# A nanobody against a dynein light chain from Trichuris

The target is a dynein light chain from the whipworm Trichuris, possibly represented by a single domain.

Target sequence: MGEEVVIRHMEKKLCKEYDRRIRIITAEVHEKMLKVAVRLMCEGLQKKKPINDIAETIVRAFRKAMKHAHWHCVIGKRYGSNVSHEQGYYLYFYVDQLAIMLFRTRERCERDDDYDD

The binder is a nanobody with this starting sequence: QVQLQESGGGLVQAGGSLRLSCAASGRTFILNIMAWFRQTPGKEREFVAAIGLDSGFTLYADSVKGRLTISRGNAKNTVSLQMNVLKPDDTAVYYCAAARYHGMLYPFYWGQGTQVTVSS

The predicted pose of the binder on its target:
């Protein structure tokens, strides 16, 4: 209940800031990550960058900021998806008619381990 | 487990000021956003303000914009609500709330509330 109200207010603020329709569908991420993803998407659109270049920009930014190589970004108008992601690292939102899915997958463990050596 | 404790409520004359504080304790490293809600008898809890604990990003309900200010306190995992130019309509129980790191998947933690009463 309270979380949904906060998300709707966040959409309103972001919508005013970037002058675009923004809708947050799933935000299993830290609030700072949400803001960065929305900013990079909107900036890319303003600069009229190809969508795949925007996706690359987002992935590179998250890889650098989080020191984690396995970030993935999908941008499109209409698609179905089913992905495995690390808990707490999944974001799905719209900017205008474009759907953005951003998520992280698990890094390989560096220590010797009985699981997935 | 996270516990939230509000303080700073009380009685104040219209046009006056109050500063509310909320301190989080327990497993506070999982907290991402803190917020203030308020409730008058017979009505649903109403959003007042929220702040991102790392970025300082703030959100306000339209009804309080410009009069109420949410900020992070000096102590870790503490937020405050500066309330200026108070009106009788601001009379309510004010609740502190906190969202964990994975926000949308989990309900808020809630404090027990602090009464604010603004007399005419």
């Amino acid at each position: 209940m309270g979380e949904e109200v906060v998300i709707r207010h966040m959409e309103k603020k972001l919508c005013k800031e970037y002058d675009r329709r923004i809708r947050i569908i799933t935000a299993e991420v830290h609030e700072k990550m949400l803001k960065v993803a929305v900013r990079l998407m909107c900036e890319g659109l303003q600069k009229k960058k190809p969508i795949n270049d925007i996706a690359e920009t987002i992935v590179r930014a998250f890889r650098k900021a989080m020191k984690h190589a396995h970030w993935h970004c999908v941008i499109g108008k209409r698609y179905g998806s089913n992905v495995s992601h690390e808990q707490g690292y999944y974001l799905y939102f719209y900017v205008d008619q474009l759907a953005i899915m951003l998520f992280r997958t698990r890094e390989r463990c560096e220590r010797d381990d009985d699981y997935d050596d | 487990q996270v516990q939230l404790q509000e303080s700073g409520g009380g009685l104040v004359q219209a046009g006056g000021s109050l500063r509310l504080s909320c301190a989080a304790s327990g497993r506070t490293f999982i907290l991402n956003i803190m917020a203030w809600f308020r409730q008058t008898p017979g009505k649903e809890r109403e959003f007042v303000a929220a702040i991102g604990l790392d970025s300082g990003f703030t959100l306000y309900a339209d009804s309080v914009k410009g009069r109420l200010t949410i900020s992070r306190g000096n102590a870790k995992n503490t937020v405050s609500l500066q309330m200026n130019v108070l009106k009788p309509d601001d009379t309510a129980v004010y609740y502190c709330a906190a969202a964990r790191y994975h926000g949308m998947l989990y309900p808020f933690y809630w404090g027990q509330g602090t009464q604010v009463t603004v007399s005419s």

The site on the target takes in an N-terminal helix (G2 to K16), a strand (I25 to E28), a second helix (E31 to K35) and the loop residues V29, H30, Q87 and G88. Numbering is sequential along each chain and follows no antibody scheme. All structures and binding effects described here are computed, not measured. Each round makes replacements in the parent, the best design so far.

## 1. F108Y

The replacement F108Y has a large predicted consequence: binding worsens. In the parent, F108 of CDR3 lies against G2, E3 and V6 of the target's N-terminal helix. With tyrosine, the binder cannot be placed reliably on the target. Only a hydroxyl has been added, which suggests that the ring tip has little room, or no partner for a polar group. F108 stays.

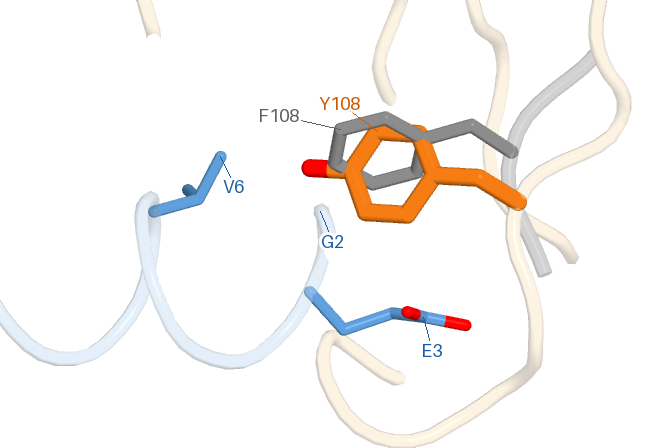
F108Y is shown with the old side chain in gray, the new one in orange and target residues G2, E3 and V6 in blue. Dashes in these pictures mark polar contacts in a single prediction; the description keeps to bonds found in a majority of the models.

## 2. A50Q

For A50Q, predicted affinity is sharply down. The methyl group of A50, in CDR2, meets target V6, whereas the variant yields no dependable model of the complex. A long, polar glutamine probably crowds this close hydrophobic contact. Alanine is kept.

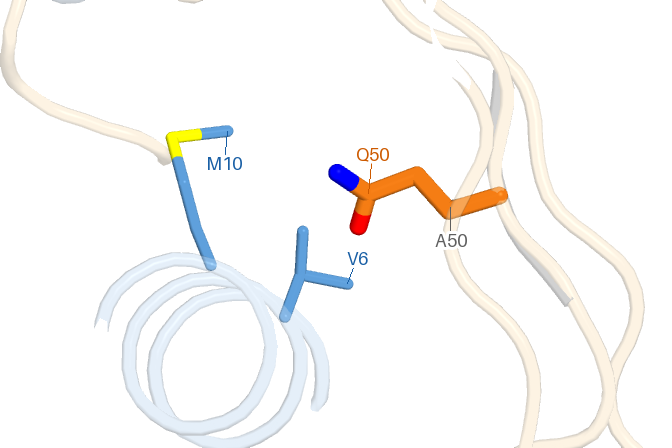
A50Q is overlaid on the parent's pose beside target V6 and M10.

## 3. Y101S

With Y101S, the modelled complex seems more tightly bound. The tyrosine, in CDR3, rests on target H30, while the serine only grazes target V29 and H30. The lost contact does not itself explain the gain, though a smaller residue may let the loop settle more comfortably. This variant becomes the parent.

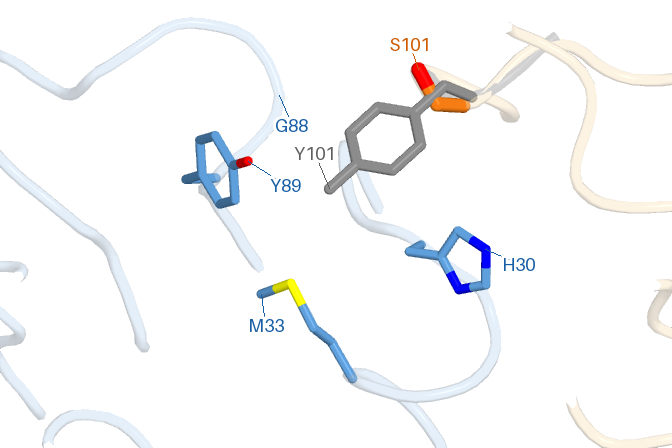
Y101S appears with target H30, M33, G88 and Y89.

## 4. F57K

For F57K, the prediction is much weaker binding relative to the parent. F57, in CDR2, spans target M10 and K35, and so reaches both helices. The lysine variant has no well-defined position on the target. It gives up a broad nonpolar face and could bring a positive charge near target K35, and either might account for the loss. Phenylalanine is retained.

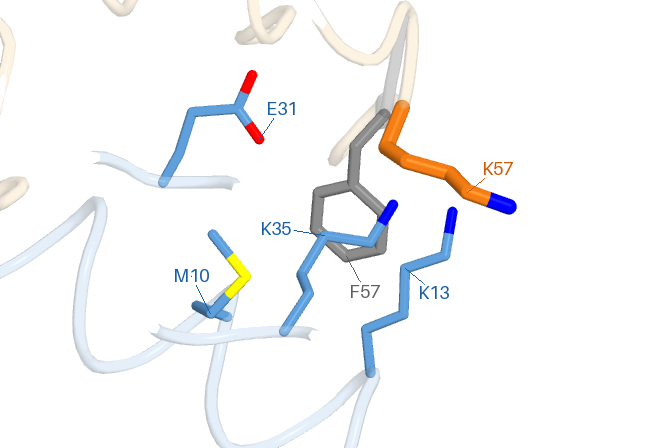
F57K is overlaid on the parent's pose among target M10, K13, E31 and K35.

## 5. S55G

Swapping in S55G is expected to leave the nanobody a weaker binder. S55, in CDR2, hydrogen-bonds to target E31 through both backbone and side chain, and leans on target K32. Glycine keeps no steady contact.

Elsewhere, binder M104 gains packing on target M10, as does binder L105 on target T26. However, binder N32 and D54 lose their packing on target E31 and H30 respectively, and the backbone hydrogen bond between binder F108 and target E3 disappears. Removing the hydroxyl and freeing the backbone plausibly loosens the loop. S55 stays.

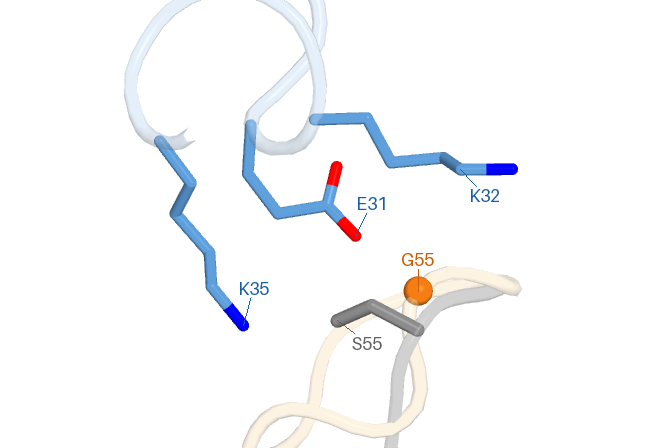
S55G is shown near target E31, K32 and K35.

## 6. N32R/F108Y

Should N32R/F108Y be made, recognition of the target is predicted to deteriorate greatly. N32, in CDR1, sits against target H30 and E31 and hydrogen-bonds to the latter's backbone, while binder F108 covers the start of the target's first helix. The variant's placement is uncertain. Arginine may be too long here, but F108Y is already damaging alone, so the effect of N32R is unknown. Neither is kept.

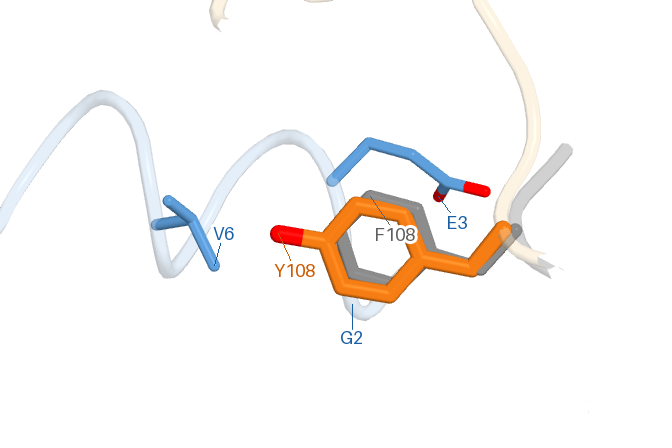
The F108Y replacement is overlaid on the parent's pose beside target G2, E3 and V6.

## 7. F57Y/F108H

The pair at issue is F57Y/F108H, and computed binding worsens steeply. Binder F57 contacts target M10 and K35, and binder F108 contacts target G2, E3 and V6. Both positions remain aromatic but become more polar, and no trustworthy complex emerges. Aromaticity alone appears insufficient at one or both. The parent is unchanged.

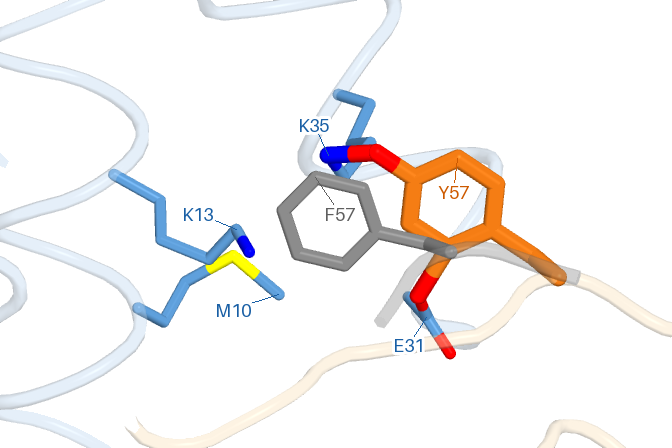
F57Y is drawn with target M10, K13, E31 and K35.

## 8. S101N/P107F

S101N/P107F sends predicted affinity far down. Both CDR3 residues are peripheral in the parent: S101 brushes target V29 and H30, and P107 brushes target E3. Such light contacts do not explain why the variant lacks a clear binding mode. Proline may help shape the loop, or either larger side chain may crowd it. Both replacements are dropped.

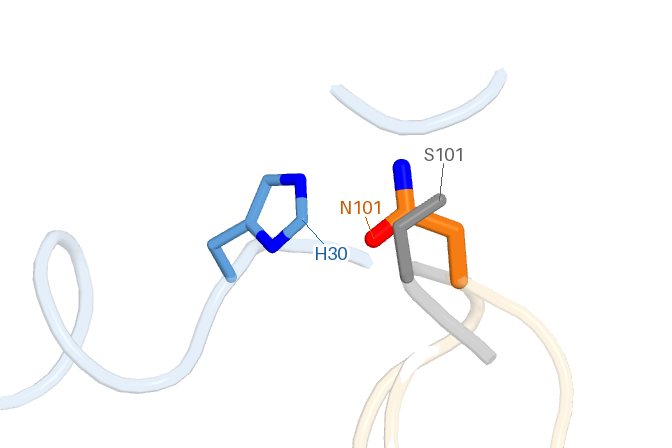
S101N is shown beside target H30.

## 9. P107R/F108Y

With P107R/F108Y, the predicted complex seems far more loosely bound. In the parent these CDR3 neighbors lie by target E3, the proline only marginally. An arginine could in principle pair with that glutamate, but the model is too uncertain to show it. Whatever P107R contributes, it does not rescue F108Y, and the parent stands.

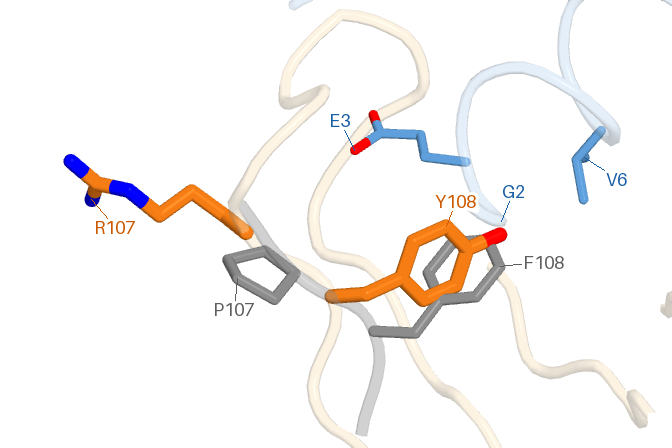
P107R/F108Y appears with target G2, E3 and V6.

## 10. M104H/F108Y

The computed verdict on M104H/F108Y is greatly weakened binding. M104, in CDR3, lies on target I7, extending the nonpolar contact that binder F108 makes with target V6. The variant finds no convincing orientation. Histidine is more polar and less pliable than methionine, but its cost cannot be separated from that of F108Y. Neither goes forward.

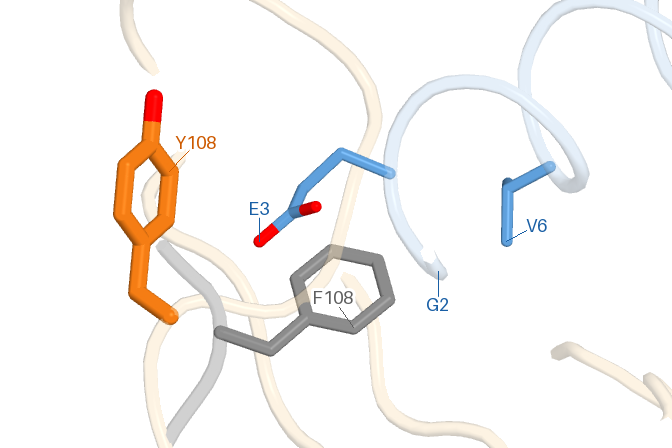
F108Y is superimposed on the parent's pose with target G2, E3 and V6.

## 11. L53V/D54V

Swapping in L53V/D54V is predicted to make the nanobody a stronger binder. In the parent's CDR2, L53 scarcely reaches target E31, while D54 hydrogen-bonds to target H30 and rests against target H30 and K32. V54 gives up that hydrogen bond but preserves the packing, and both valines now form backbone hydrogen bonds with target E31.

Further off, binder L31 gains a backbone hydrogen bond to target H30, binder I33 meets target V6, and binder L105 meets target T26. The branched valines may favor a loop shape that fits the target better, and losing a negative charge near target E31 may help. This round cannot divide the credit between them. Both join Y101S in the new parent.

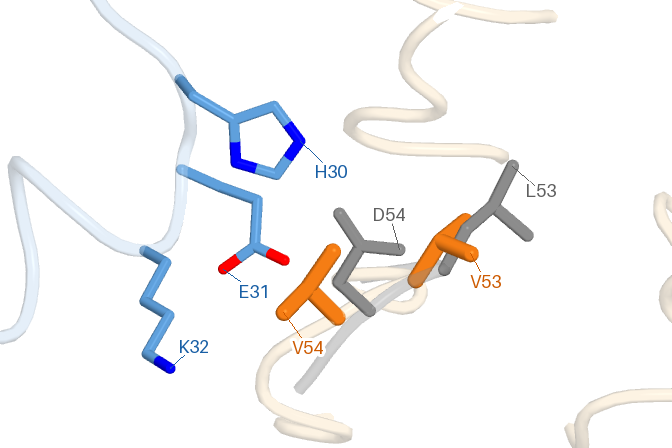
L53V/D54V is shown with target H30, E31 and K32.

## 12. H102W

If H102W is made, modelled recognition deteriorates severely. H102, in CDR3, makes only glancing contact with target E28, V29, Q87 and G88, and the tryptophan variant cannot be positioned with any assurance. Light contact need not mean spare room: the larger indole may displace the loop. Histidine remains.

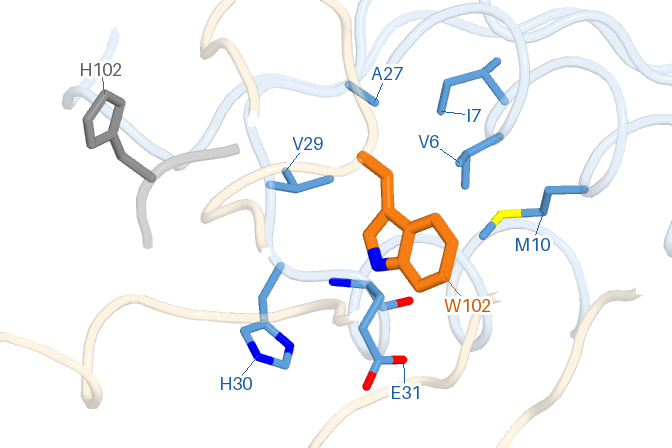
H102W is overlaid on the parent's pose with target V6, I7, M10, A27, V29, H30 and E31.

## 13. V54N

Here the replacement is V54N, and predicted binding worsens greatly. Binder V54 lies against target H30 and K32 and makes a backbone hydrogen bond with target E31. Asparagine keeps only the contact with target H30, adding a hydrogen bond to it, as the earlier aspartate does.

Binder N32 also gains a hydrogen bond to target H30, and binder D62 a salt bridge to target K12. Lost are the backbone hydrogen bonds of binder L31 and V53 to target H30 and E31 respectively, and the packing of binder Y106 on target E28. Since V53 is still present, the backbone network appears to depend on valine at 54, and to be worth more than the new polar contacts. V54 is kept.

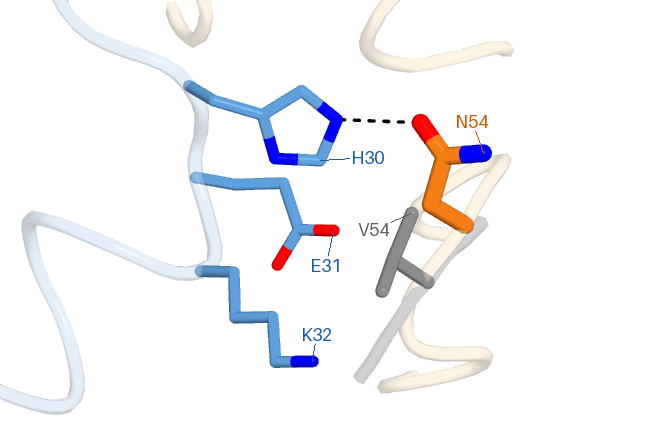
V54N is drawn beside target H30, E31 and K32.

## 14. G103V/F108G

For G103V/F108G, expected affinity is down by a wide margin. G103, in CDR3, skims target A27, E28 and V29, while binder F108 holds the start of the target's first helix. The variant gives no reliable arrangement. Valine adds bulk where the loop passes the strand, and glycine removes the ring altogether, so either could be responsible. The parent is retained.

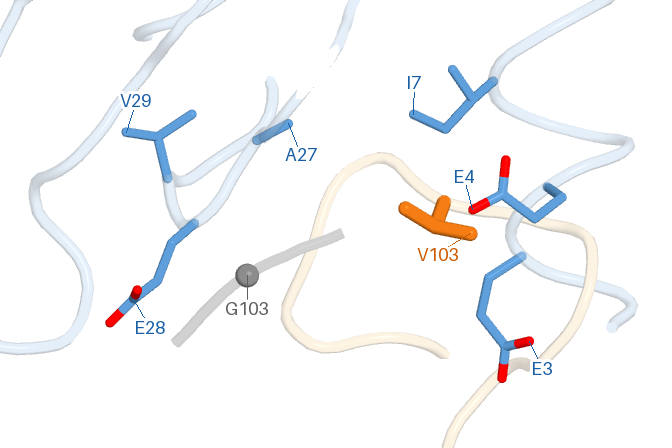
G103V is overlaid on the parent's pose among target E3, E4, I7, A27, E28 and V29.

## 15. G52R/V53K

With G52R/V53K, the computed complex seems much more loosely bound. In CDR2, G52 just reaches target E31, and V53 has a backbone hydrogen bond to it. Positive charges might seem to suit that glutamate, yet the variant's geometry is unresolved. The long side chains may obstruct the backbone's approach or repel target K32 and K35. Neither is adopted.

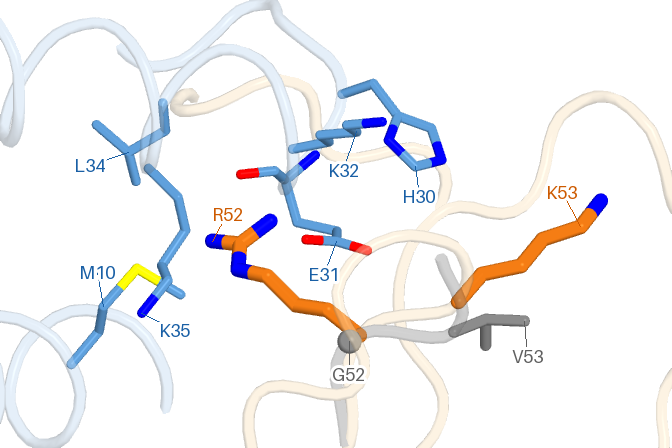
G52R/V53K is overlaid on the parent's pose with target M10, H30, E31, K32, L34 and K35.

## 16. L31V

For L31V, the prediction is binding far weaker than the parent's. L31, in CDR1, engages target H30 through a backbone hydrogen bond, which valine could in principle preserve, yet the variant has no secure placement. The contacts do not explain this, although branching next to the backbone may alter the loop. Leucine stays.

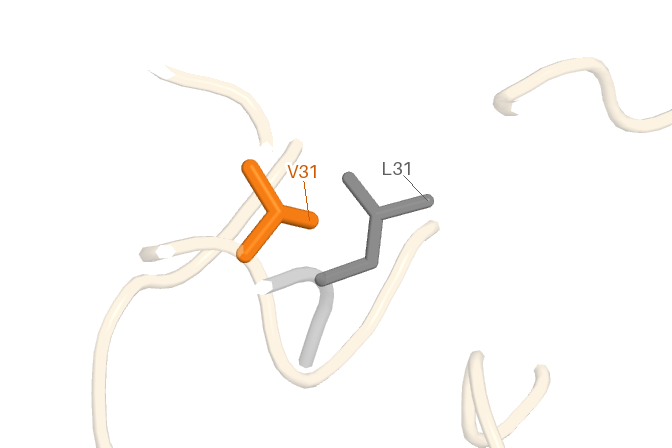
L31V is overlaid on the parent's pose, with no target residue close enough to draw.

## 17. L59M

Swapping in L59M is expected to give a much weaker binder. L59, in CDR2, nestles against H9, M10 and K13 of the target's first helix. With methionine, no credible complex is obtained. Both side chains are hydrophobic, so leucine's compact, branched shape probably matters. L59 is kept.

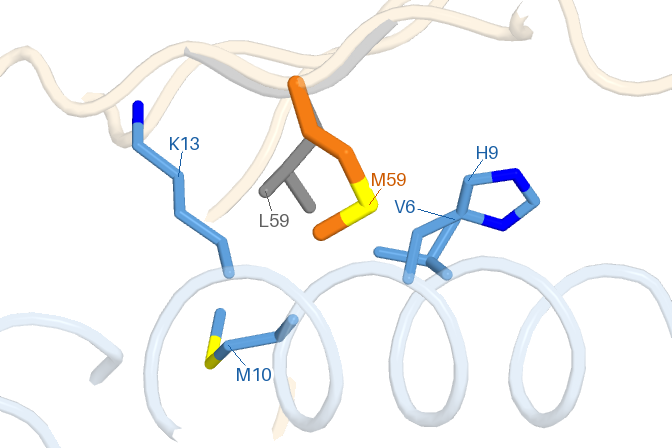
L59M is overlaid on the parent's pose beside target V6, H9, M10 and K13.

## 18. G103S/Y106F

Should G103S/Y106F be made, predicted recognition deteriorates sharply. Binder G103 passes lightly over target A27 to V29, and binder Y106 both lies against and hydrogen-bonds to target E28. The variant's contacts cannot be assigned. Phenylalanine lacks tyrosine's hydroxyl, while serine may crowd or reshape CDR3, and the two effects are not separated. Both replacements are discarded.

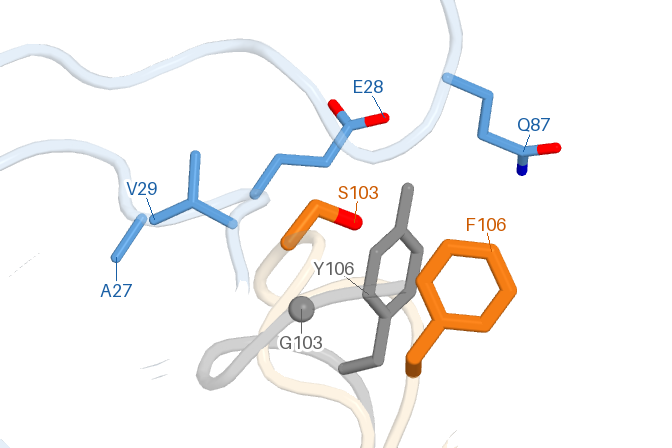
G103S/Y106F is overlaid on the parent's pose with target A27, E28, V29 and Q87.

## 19. N32I/F57I

The predicted consequence of N32I/F57I is that binding worsens greatly. Binder N32 contacts target H30 and E31, bonding to the latter's backbone, and binder F57 covers target M10, E31 and K35. The variant has no settled binding mode. An isoleucine side chain offers neither an amide's hydrogen bonding nor a ring's flat reach, so either change may contribute. The parent stands.

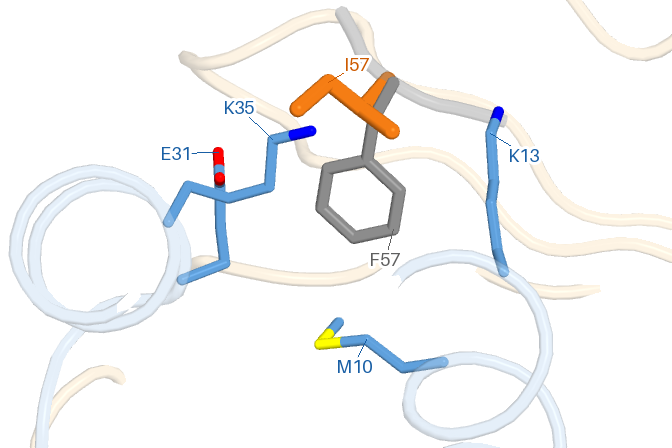
F57I is overlaid on the parent's pose among target M10, K13, E31 and K35.

## The resulting design and what the target wants

The best design carries L53V/D54V/Y101S and is predicted to bind far better than the starting nanobody.

Final sequence: QVQLQESGGGLVQAGGSLRLSCAASGRTFILNIMAWFRQTPGKEREFVAAIGVVSGFTLYADSVKGRLTISRGNAKNTVSLQMNVLKPDDTAVYYCAAARSHGMLYPFYWGQGTQVTVSS

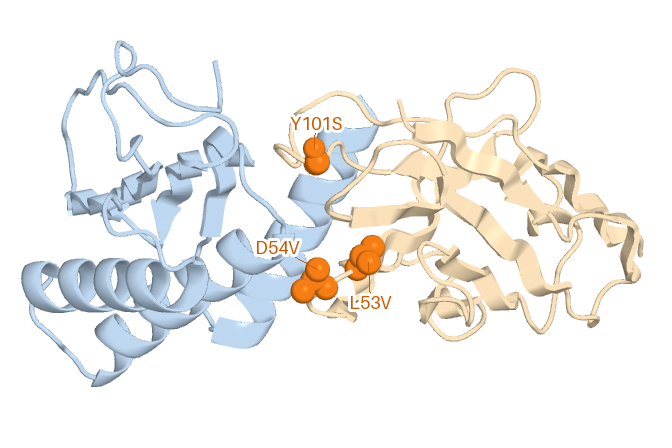
The final complex has the target in pale blue, the binder in pale orange and the side chains from L53V/D54V/Y101S as orange spheres.

Along the target's N-terminal helix, the predictions favor a closely fitted nonpolar surface, built from binder I33, framework F37 and F47, and F57, L59, M104, L105 and F108. Single replacements support phenylalanine at binder positions 57 and 108, leucine at 59 and a small alanine at 50. The other roles rest mainly on modelled contacts.

Around target H30 and E31, the predictions favor hydrogen bonds involving the backbone, made by binder L31, N32, V53, V54 and S55. Valine fares better than asparagine at 54, serine better than glycine at 55, and leucine better than valine at 31. At the strand, binder M104 pairs backbone to backbone with target A27, and binder Y106 hydrogen-bonds to target E28. Nearby, serine is preferred to tyrosine at binder position 101.

The predictions disfavor polar or charged groups in the helix-facing patch, and added bulk at binder positions 50 and 102. They also counsel caution with seemingly conservative replacements, since shape appears to matter here as much as chemical class.